The binder covers a mixed surface on a bacterial protein with a phosphotyrosine protein phosphatase I domain. Helices and loops there present hydrophobic side chains among many charged ones, most of them acidic.

Target sequence: MTTRTSADSKLLLFVCTGNFYRSRHAEALFNWHAERHGLAARAFSRGLLTSLVADEPTLLSRDTERRLGELGIPLHHTGAAPTQLRKEDLARAHRTIALKRDEHHAMMRQSHPEWADRIEYWTVHDIDFLEPAHALPQIEARVLELVREFGGPA

The starting design is a helical minibinder of 67 residues: SRLFKRILLKLELLIKIYKEFLEEGPNSPEAKEIRKETENSIKDLISYIAKNPEKYKEYLKEEAKKQ

Predicted structure:
């Protein structure tokens, strides 16, 4: 197993609205693969409006926790709590991906207009992307594509 | 029901954002793109509500208890 220093690694930022399930899932899955396969990349995640989940009884969606458990992925691969996106996060990331363009582009234009047209957006038009049971597998497929881009297995 | 609460709060946010972007003018390419994207997202949220009437009814009962 080959490890790399943080100075050599690319830093990926996943963005969703609440940083409660979607972007936390992408973060954990990517980091697990990156560690397992010695990839020169790591991920973190942020939310455009974490106040949406401030009154949730947990700091991570139970759907995300359950699905990561089914995949055998430890929770330490994602942060402890929903974390609000700040401009410093955007500046230090090598790539930033917002997980649903139709939802997130407008929010980025409102809150971070200097970055809104400089980041990547996943295009998802599926009504079922709103439900974690359907959204999480779609996120998994996209993350596996990223893993392959960084030299991981298919 | 907690997922439904998040969906409704997100709907409120997107509608507020949509109204703000209407002030940029109808002919701006950027304004047209964002309006269409935001409309698509609002439509998805409304369709989810329509597809899940039992969850919506349950959410409304919970909200009524708070008042």
């Amino acid at each position: 197993m080959t490890t790399r220093t943080s100075a050599d690694s690319k830093l990926l930022l996943f963005v969703c609205t609440g940083n409660f399930y979607r972007s936390r899932h992408a973060e954990a899955l990517f980091n697990w693969h990156a560690e397992r396969h010695g990839l020169a990349a790591r991920a973190f995640s942020r939310g455009l409006l974490t106040s949406l989940v401030a009154d949730e009884p947990t700091l991570l969606s139970r759907d995300t926790e359950r699905r990561l458990g089914e995949l055998g992925i430890p929770l330490h691969h994602t942060g402890a709590a929903p974390t609000q996106l700040r401009k410093e996060d955007l500046a230090r990331a090598h790539r930033t991906i917002a997980l649903k363009r139709d939802e997130h582009h407008a929010m980025m234009r409102q809150s971070h207009p200097e970055w809104a047209d400089r980041i990547e957006y996943w295009t998802v038009h599926d009504i079922d992307f709103l439900e974690p049971a359907h959204a999480l597998p779609q996120i998994e497929a996209r993350v596996l594509e990223l893993v392959r881009e960084f030299g991981g297995p298919a | 029901s907690r997922l439904f609460k998040r969906i409704l709060l997100k709907l409120e946010l997107l509608i507020k954002i949509y109204k703000e972007f209407l002030e940029e003018g109808p002919n701006s390419p950027e304004a047209k793109e964002i309006r269409k994207e935001t409309e698509n997202s609002i439509k998805d949220l409304i369709s989810y509500i329509a597809k899940n009437p039992e969850k919506y009814k349950e959410y409304l009962k919970e909200e009524a208890k708070k008042q």

Its first helix runs from target D55 and E56, past L52, to M107 and Q110, while its second lies along target K100, R101, D102, H105 and L130. All structures and outcomes here are computed, not measured. Each design is made from, and compared with, the best so far, called the baseline.

## Design 1

The edit is L to E at position 14, and the predicted result is a large setback. Binder L14, in the first helix, packs against target M107, and the variant has no reliable docked arrangement. Glutamate probably suits this spot poorly because it puts a charge against methionine and near the target's acidic E103.

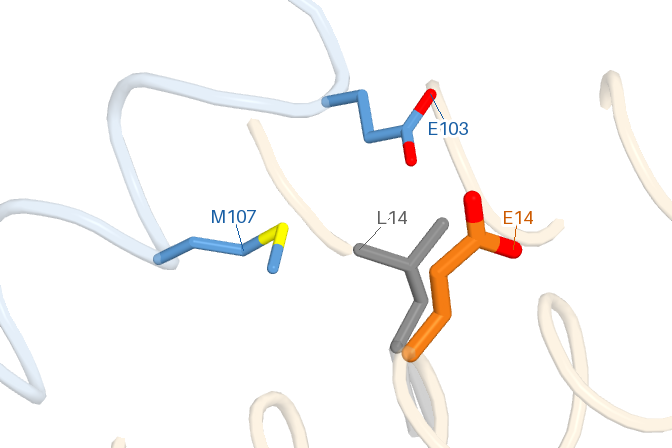
L to E at position 14 beside target E103 and M107, with the old side chain gray, the new one orange and target residues blue. The close-ups each come from a single predicted structure, whose polar contacts are dashed; the text follows the consensus of the predictions, so the two can differ.

## Design 2

This variant has Y to R at position 18, and the computed verdict is an equivalent binder. Neither side chain keeps a steady hold on the target, which may explain the tolerance. The baseline stays.

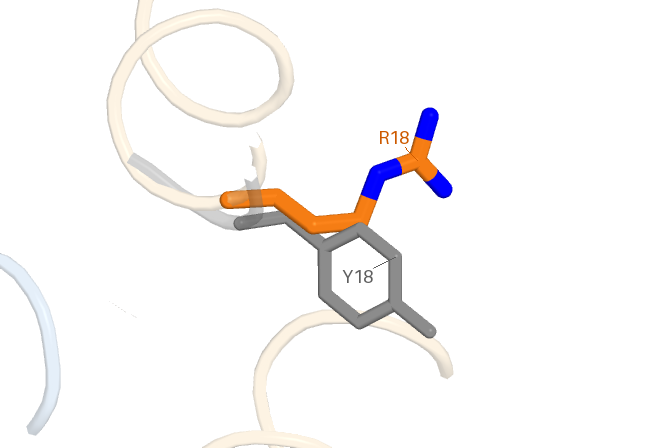
Y to R at position 18, with no target residue close enough to draw.

## Design 3

Our model suggests that I to K at position 34, with Y to R at position 48, greatly hinders recognition of the target. In the second helix, binder I34 rests on target H105, A106 and R109, and binder Y48 on target L130 and E131. With both replaced, the binder cannot be placed confidently. Lysine near target R109 or loss of the aromatic ring could be responsible.

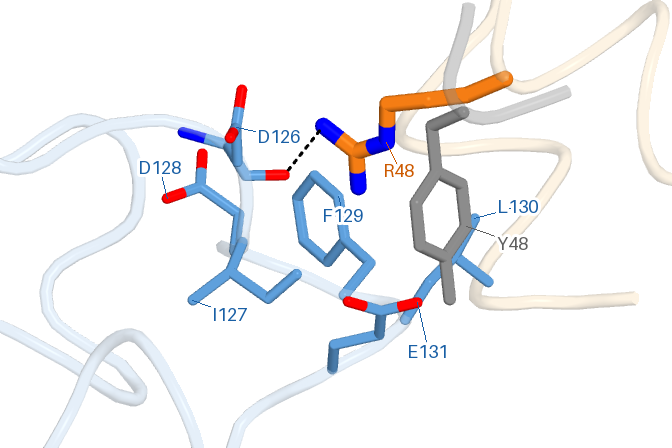
Y to R at position 48, with target residues D126 through E131.

## Design 4

Under K to E at position 10 and D to H at position 44, predicted affinity falls sharply. Binder K10 forms a salt bridge with target E103, whereas E10 faces that same acid and pairs with target K100. Binder H44 gives up the aspartate's bridge to K100 and hydrogen-bonds to target D126. The binder shifts, losing contacts with target D55, E56 and P57. Charge reversal is a plausible cause, though neither edit is tested alone.

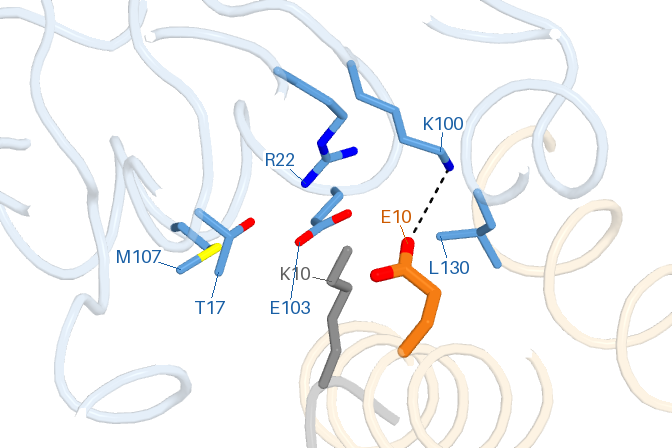
K to E at position 10, with target residues including R22, K100 and E103.

## Design 5

For R to T at position 6, the prediction is a major setback. Binder R6 lies against target F20 and forms a salt bridge with target E56. Threonine leaves the docking uncertain, presumably because it has neither the reach nor the charge for this site.

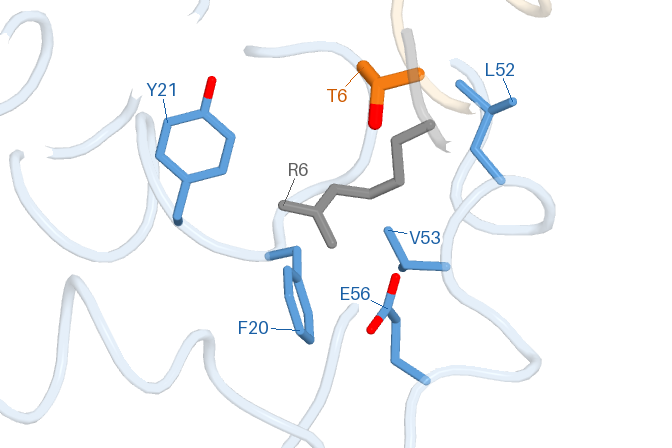
R to T at position 6, laid onto the baseline pose, with target F20, L52 and E56.

## Design 6

Next is R to E at position 2, and the modelled verdict is a severely impaired binder. Binder R2 packs on target E56 and P57, and no dependable complex emerges without it. The target loop carrying D55 and E56 likely repels the new acid.

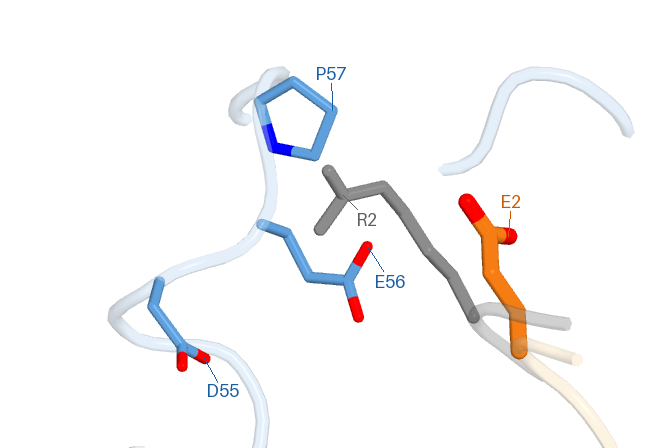
R to E at position 2, beside target D55, E56 and P57.

## Design 7

Our model suggests that Y to F at position 48 leaves recognition about the same. Phenylalanine packs on target L130 and E131 just as tyrosine does, so the hydroxyl appears dispensable. The baseline keeps tyrosine.

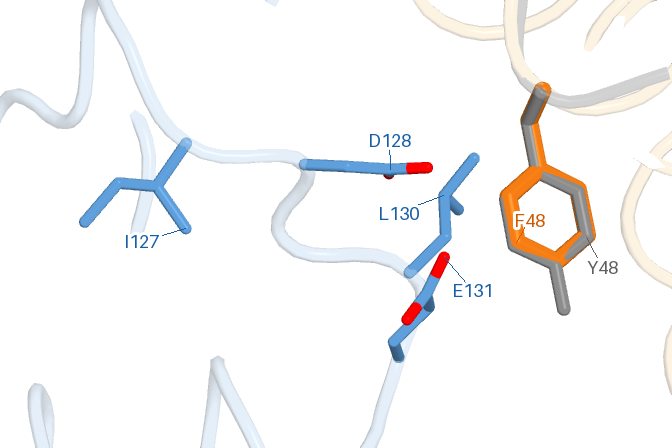
Y to F at position 48, near target L130 and E131.

## Design 8

With D to K at position 44 and S to Y at position 47, expected affinity drops steeply. Binder D44 pairs with target K100, and binder S47 only grazes target I127. The variant finds no convincing fit. Lysine might repel K100, or tyrosine might crowd the loop around I127.

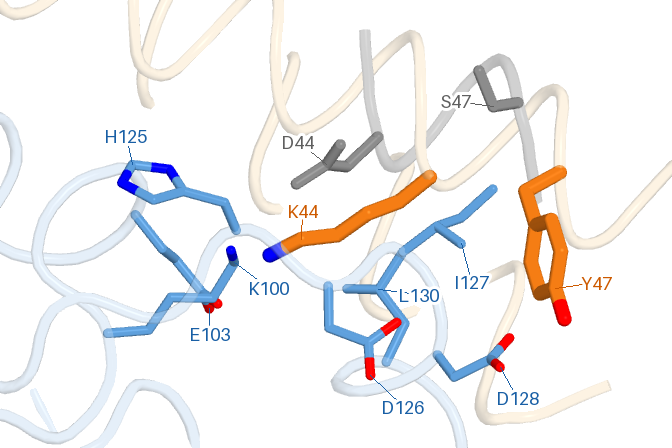
D to K at position 44 and S to Y at position 47, laid onto the baseline pose, with target residues including K100 and I127.

## Design 9

Combining L to Y at position 13 with Y to R at position 18 gives a predicted improvement. Binder Y13 keeps the leucine's contact with target M107 and also reaches target L49, while binder R18 has no steady partner. Binder R6 and K10 gain packing on target L52. Since the arginine alone was neutral, the larger ring filling a hydrophobic patch is the likelier cause. Both edits enter the baseline.

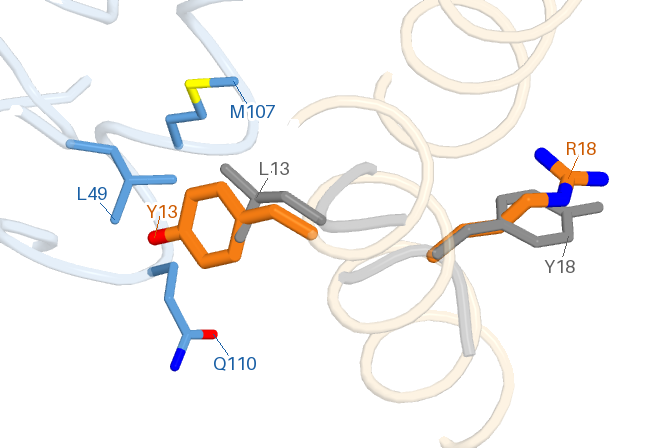
L to Y at position 13 and Y to R at position 18, with target L49, M107 and Q110.

## Design 10

This variant carries G to V at position 25, and the computed verdict is an improved binder. Neither residue, in the loop after the binder's first helix, steadily touches the target. Elsewhere, binder R6 gains packing on target E56, and binder E37 is no longer close to the like charge of target D102. Local contacts do not explain the gain, which may be indirect. V25 is carried forward.

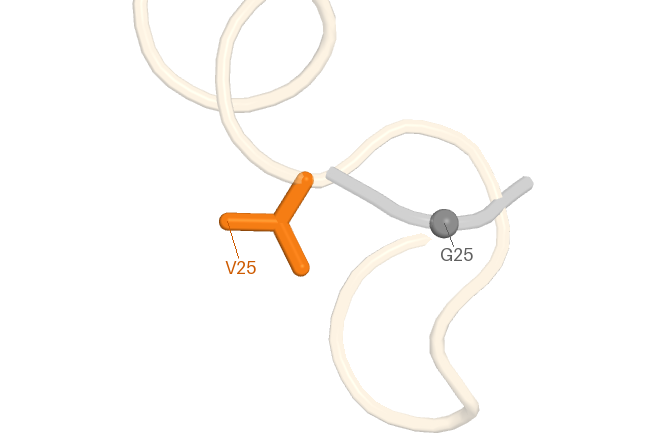
G to V at position 25, with the old binder laid onto the new pose and no target residue close enough to draw.

## Design 11

Our model suggests that L to R at position 9, with E to F at position 37, has little effect on recognition. Binder R9 keeps the packing on target L52, adding a hydrogen bond to its backbone and a salt bridge to target D55. Binder F37 still lies on target R101, D102 and H105, but loses the glutamate's salt bridge and hydrogen bond. Gains and losses may cancel, and neither edit is kept.

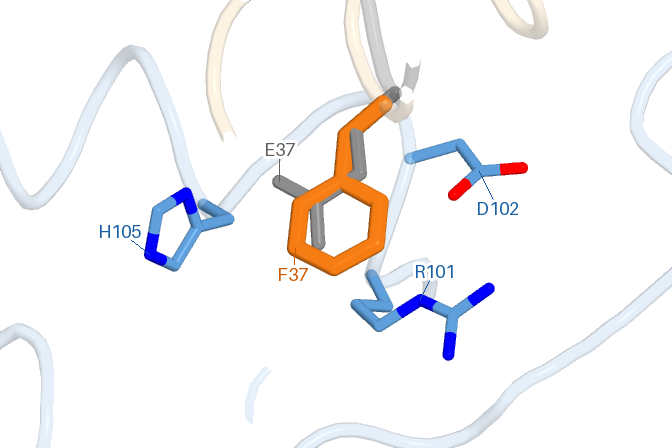
E to F at position 37, against target R101, D102 and H105.

## Design 12

Under F to Y at position 21, predicted affinity holds about steady. Either ring packs on target R109, and the hydroxyl adds no contact of its own. The baseline is unchanged.

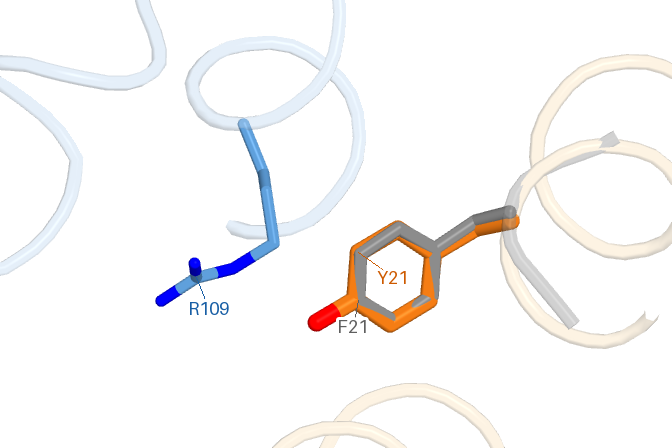
F to Y at position 21, beside target R109.

## Design 13

For F to W at position 21 and E to D at position 33, the prediction is a setback. Binder W21 still packs on target R109, but the shorter D33 loses the salt bridge to target R101 and the packing on H105. Binder N40 also lets go of target D102. Either the shorter acid or the bulkier ring could be the cause.

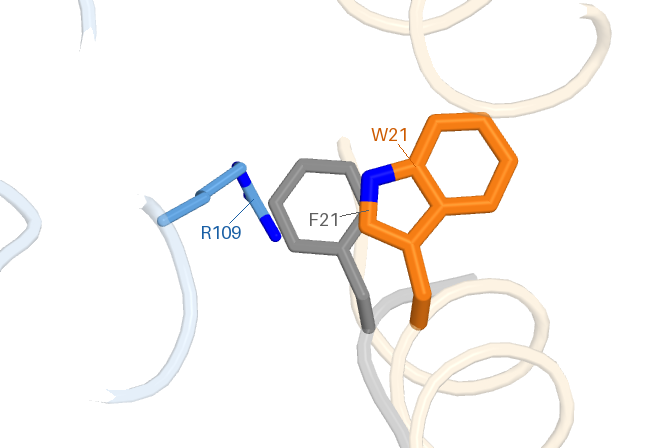
F to W at position 21, beside target R109.

## Design 14

Here the edits are L to K at position 11 and F to Y at position 21, and the modelled verdict is an improved binder. Binder L11 has no steady contact, whereas K11 forms a salt bridge with target D128. Binder Y21 stays on target R109. The binder shifts, bringing its L3 and I7 onto target I127 and giving up salt bridges to target D55 and R101. Because the tyrosine alone was neutral, the lysine probably drives the gain. Both edits join the baseline.

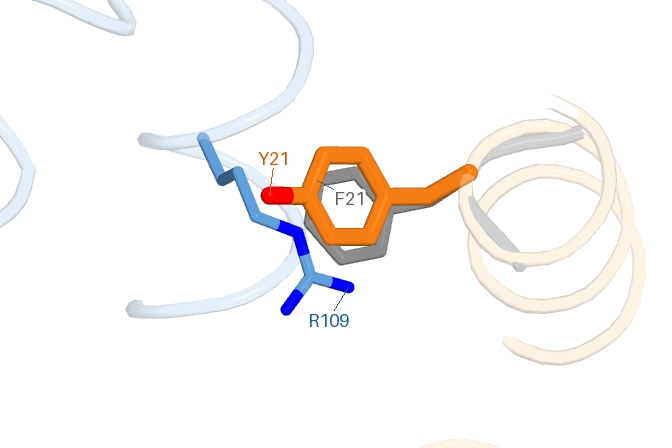
F to Y at position 21, next to target R109.

## Design 15

Our model suggests that I to V at position 17, with Y to D at position 48, strongly hinders recognition. Binder V17 keeps target A106 and Q110 but no longer reaches M107. Binder Y48 packs on target D128 in the baseline, and D48 loses that contact, perhaps through repulsion. Binder L3 and I7 also leave target I127. Both edits may contribute.

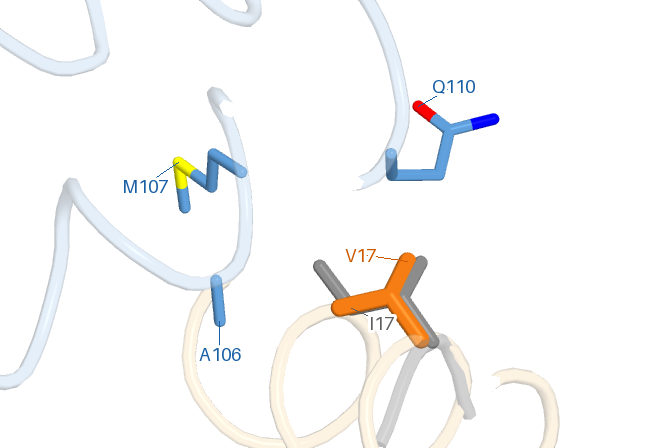
I to V at position 17, with target A106, M107 and Q110.

## Design 16

With L to Y at position 3 and Y to R at position 21, expected affinity barely moves. Binder Y3 keeps the contact with target I127, and R21 still packs on target R109 despite their like charges. Binder R6 trades target F20, L52 and E56 for a salt bridge with D126. The edited positions seem accommodating, but the baseline stays.

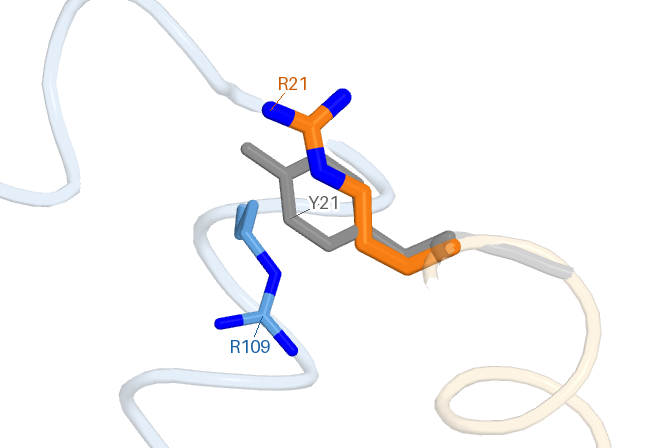
Y to R at position 21, beside target R109.

## Design 17

For I to A at position 17, the computed result is a setback. Binder I17 spans target A106, M107 and Q110, while alanine touches only Q110. Lost hydrophobic packing is the likely reason, and a new hydrogen bond from binder E20 to Q110 does not make up the difference.

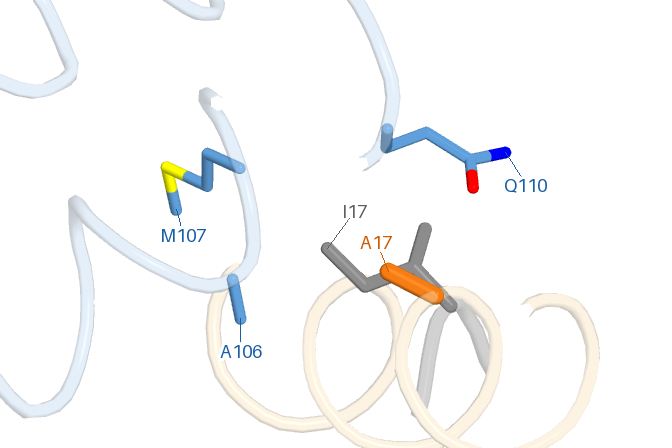
I to A at position 17, with target A106, M107 and Q110.

## Design 18

This variant pairs I to G at position 7 with L to Y at position 14, and the predicted verdict is a badly impaired binder. Binder I7 packs on target I127 and D128, and binder L14 on target E103 and M107. After the edits, no trustworthy binding mode appears. Glycine removes packing and may loosen the helix, while tyrosine may be too bulky, but their effects cannot be separated.

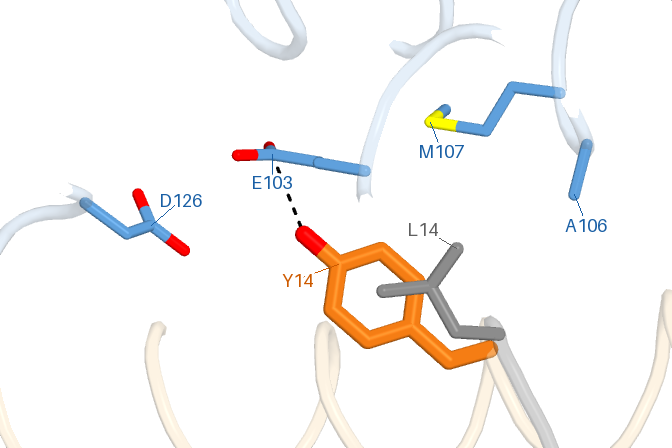
L to Y at position 14, with target E103, A106, M107 and D126.

## What the target wants

The best overall is design 14, which has a confidently modelled interface and is predicted to bind far better than the start. It carries K11, Y13, R18, Y21 and V25: SRLFKRILLKKEYLIKIRKEYLEEVPNSPEAKEIRKETENSIKDLISYIAKNPEKYKEYLKEEAKKQ

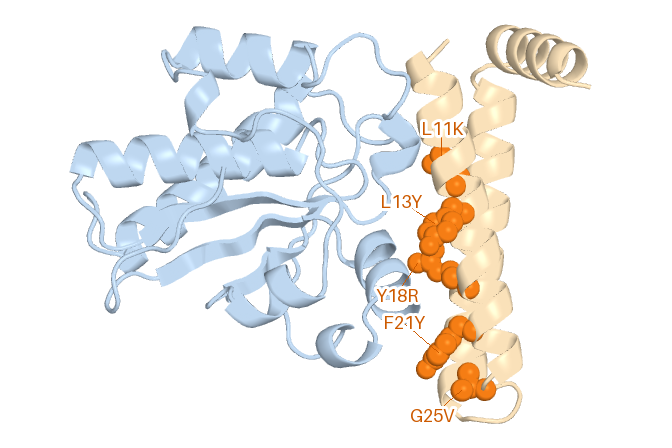
The final complex, with the target pale blue, the binder pale orange and side chains that differ from the start as orange spheres.

The predictions favor a first helix with a hydrophobic patch over target M107. That means leucine at binder position 14, isoleucine at 17, and tyrosine at 13, which extends to target L49 and hydrogen-bonds to Q110 in the final model. Binder I7 adds packing on target I127.

Alongside this patch, they favor long, positive side chains facing the target's acids: binder R2 and R6 at target E56, binder K10 at E103 and D126, and binder K11 at D128. Binder position 48 accepts either tyrosine or phenylalanine in the starting pose, positions 3, 18 and 21 allow some variety, and valine is preferred to glycine at 25 for unclear reasons.

The clearest things to avoid in the binder are acids at positions 2 and 14, threonine at 6 and alanine at 17. Paired edits also caution, less firmly, against an acid at 10, a charge at 48 and glycine at 7.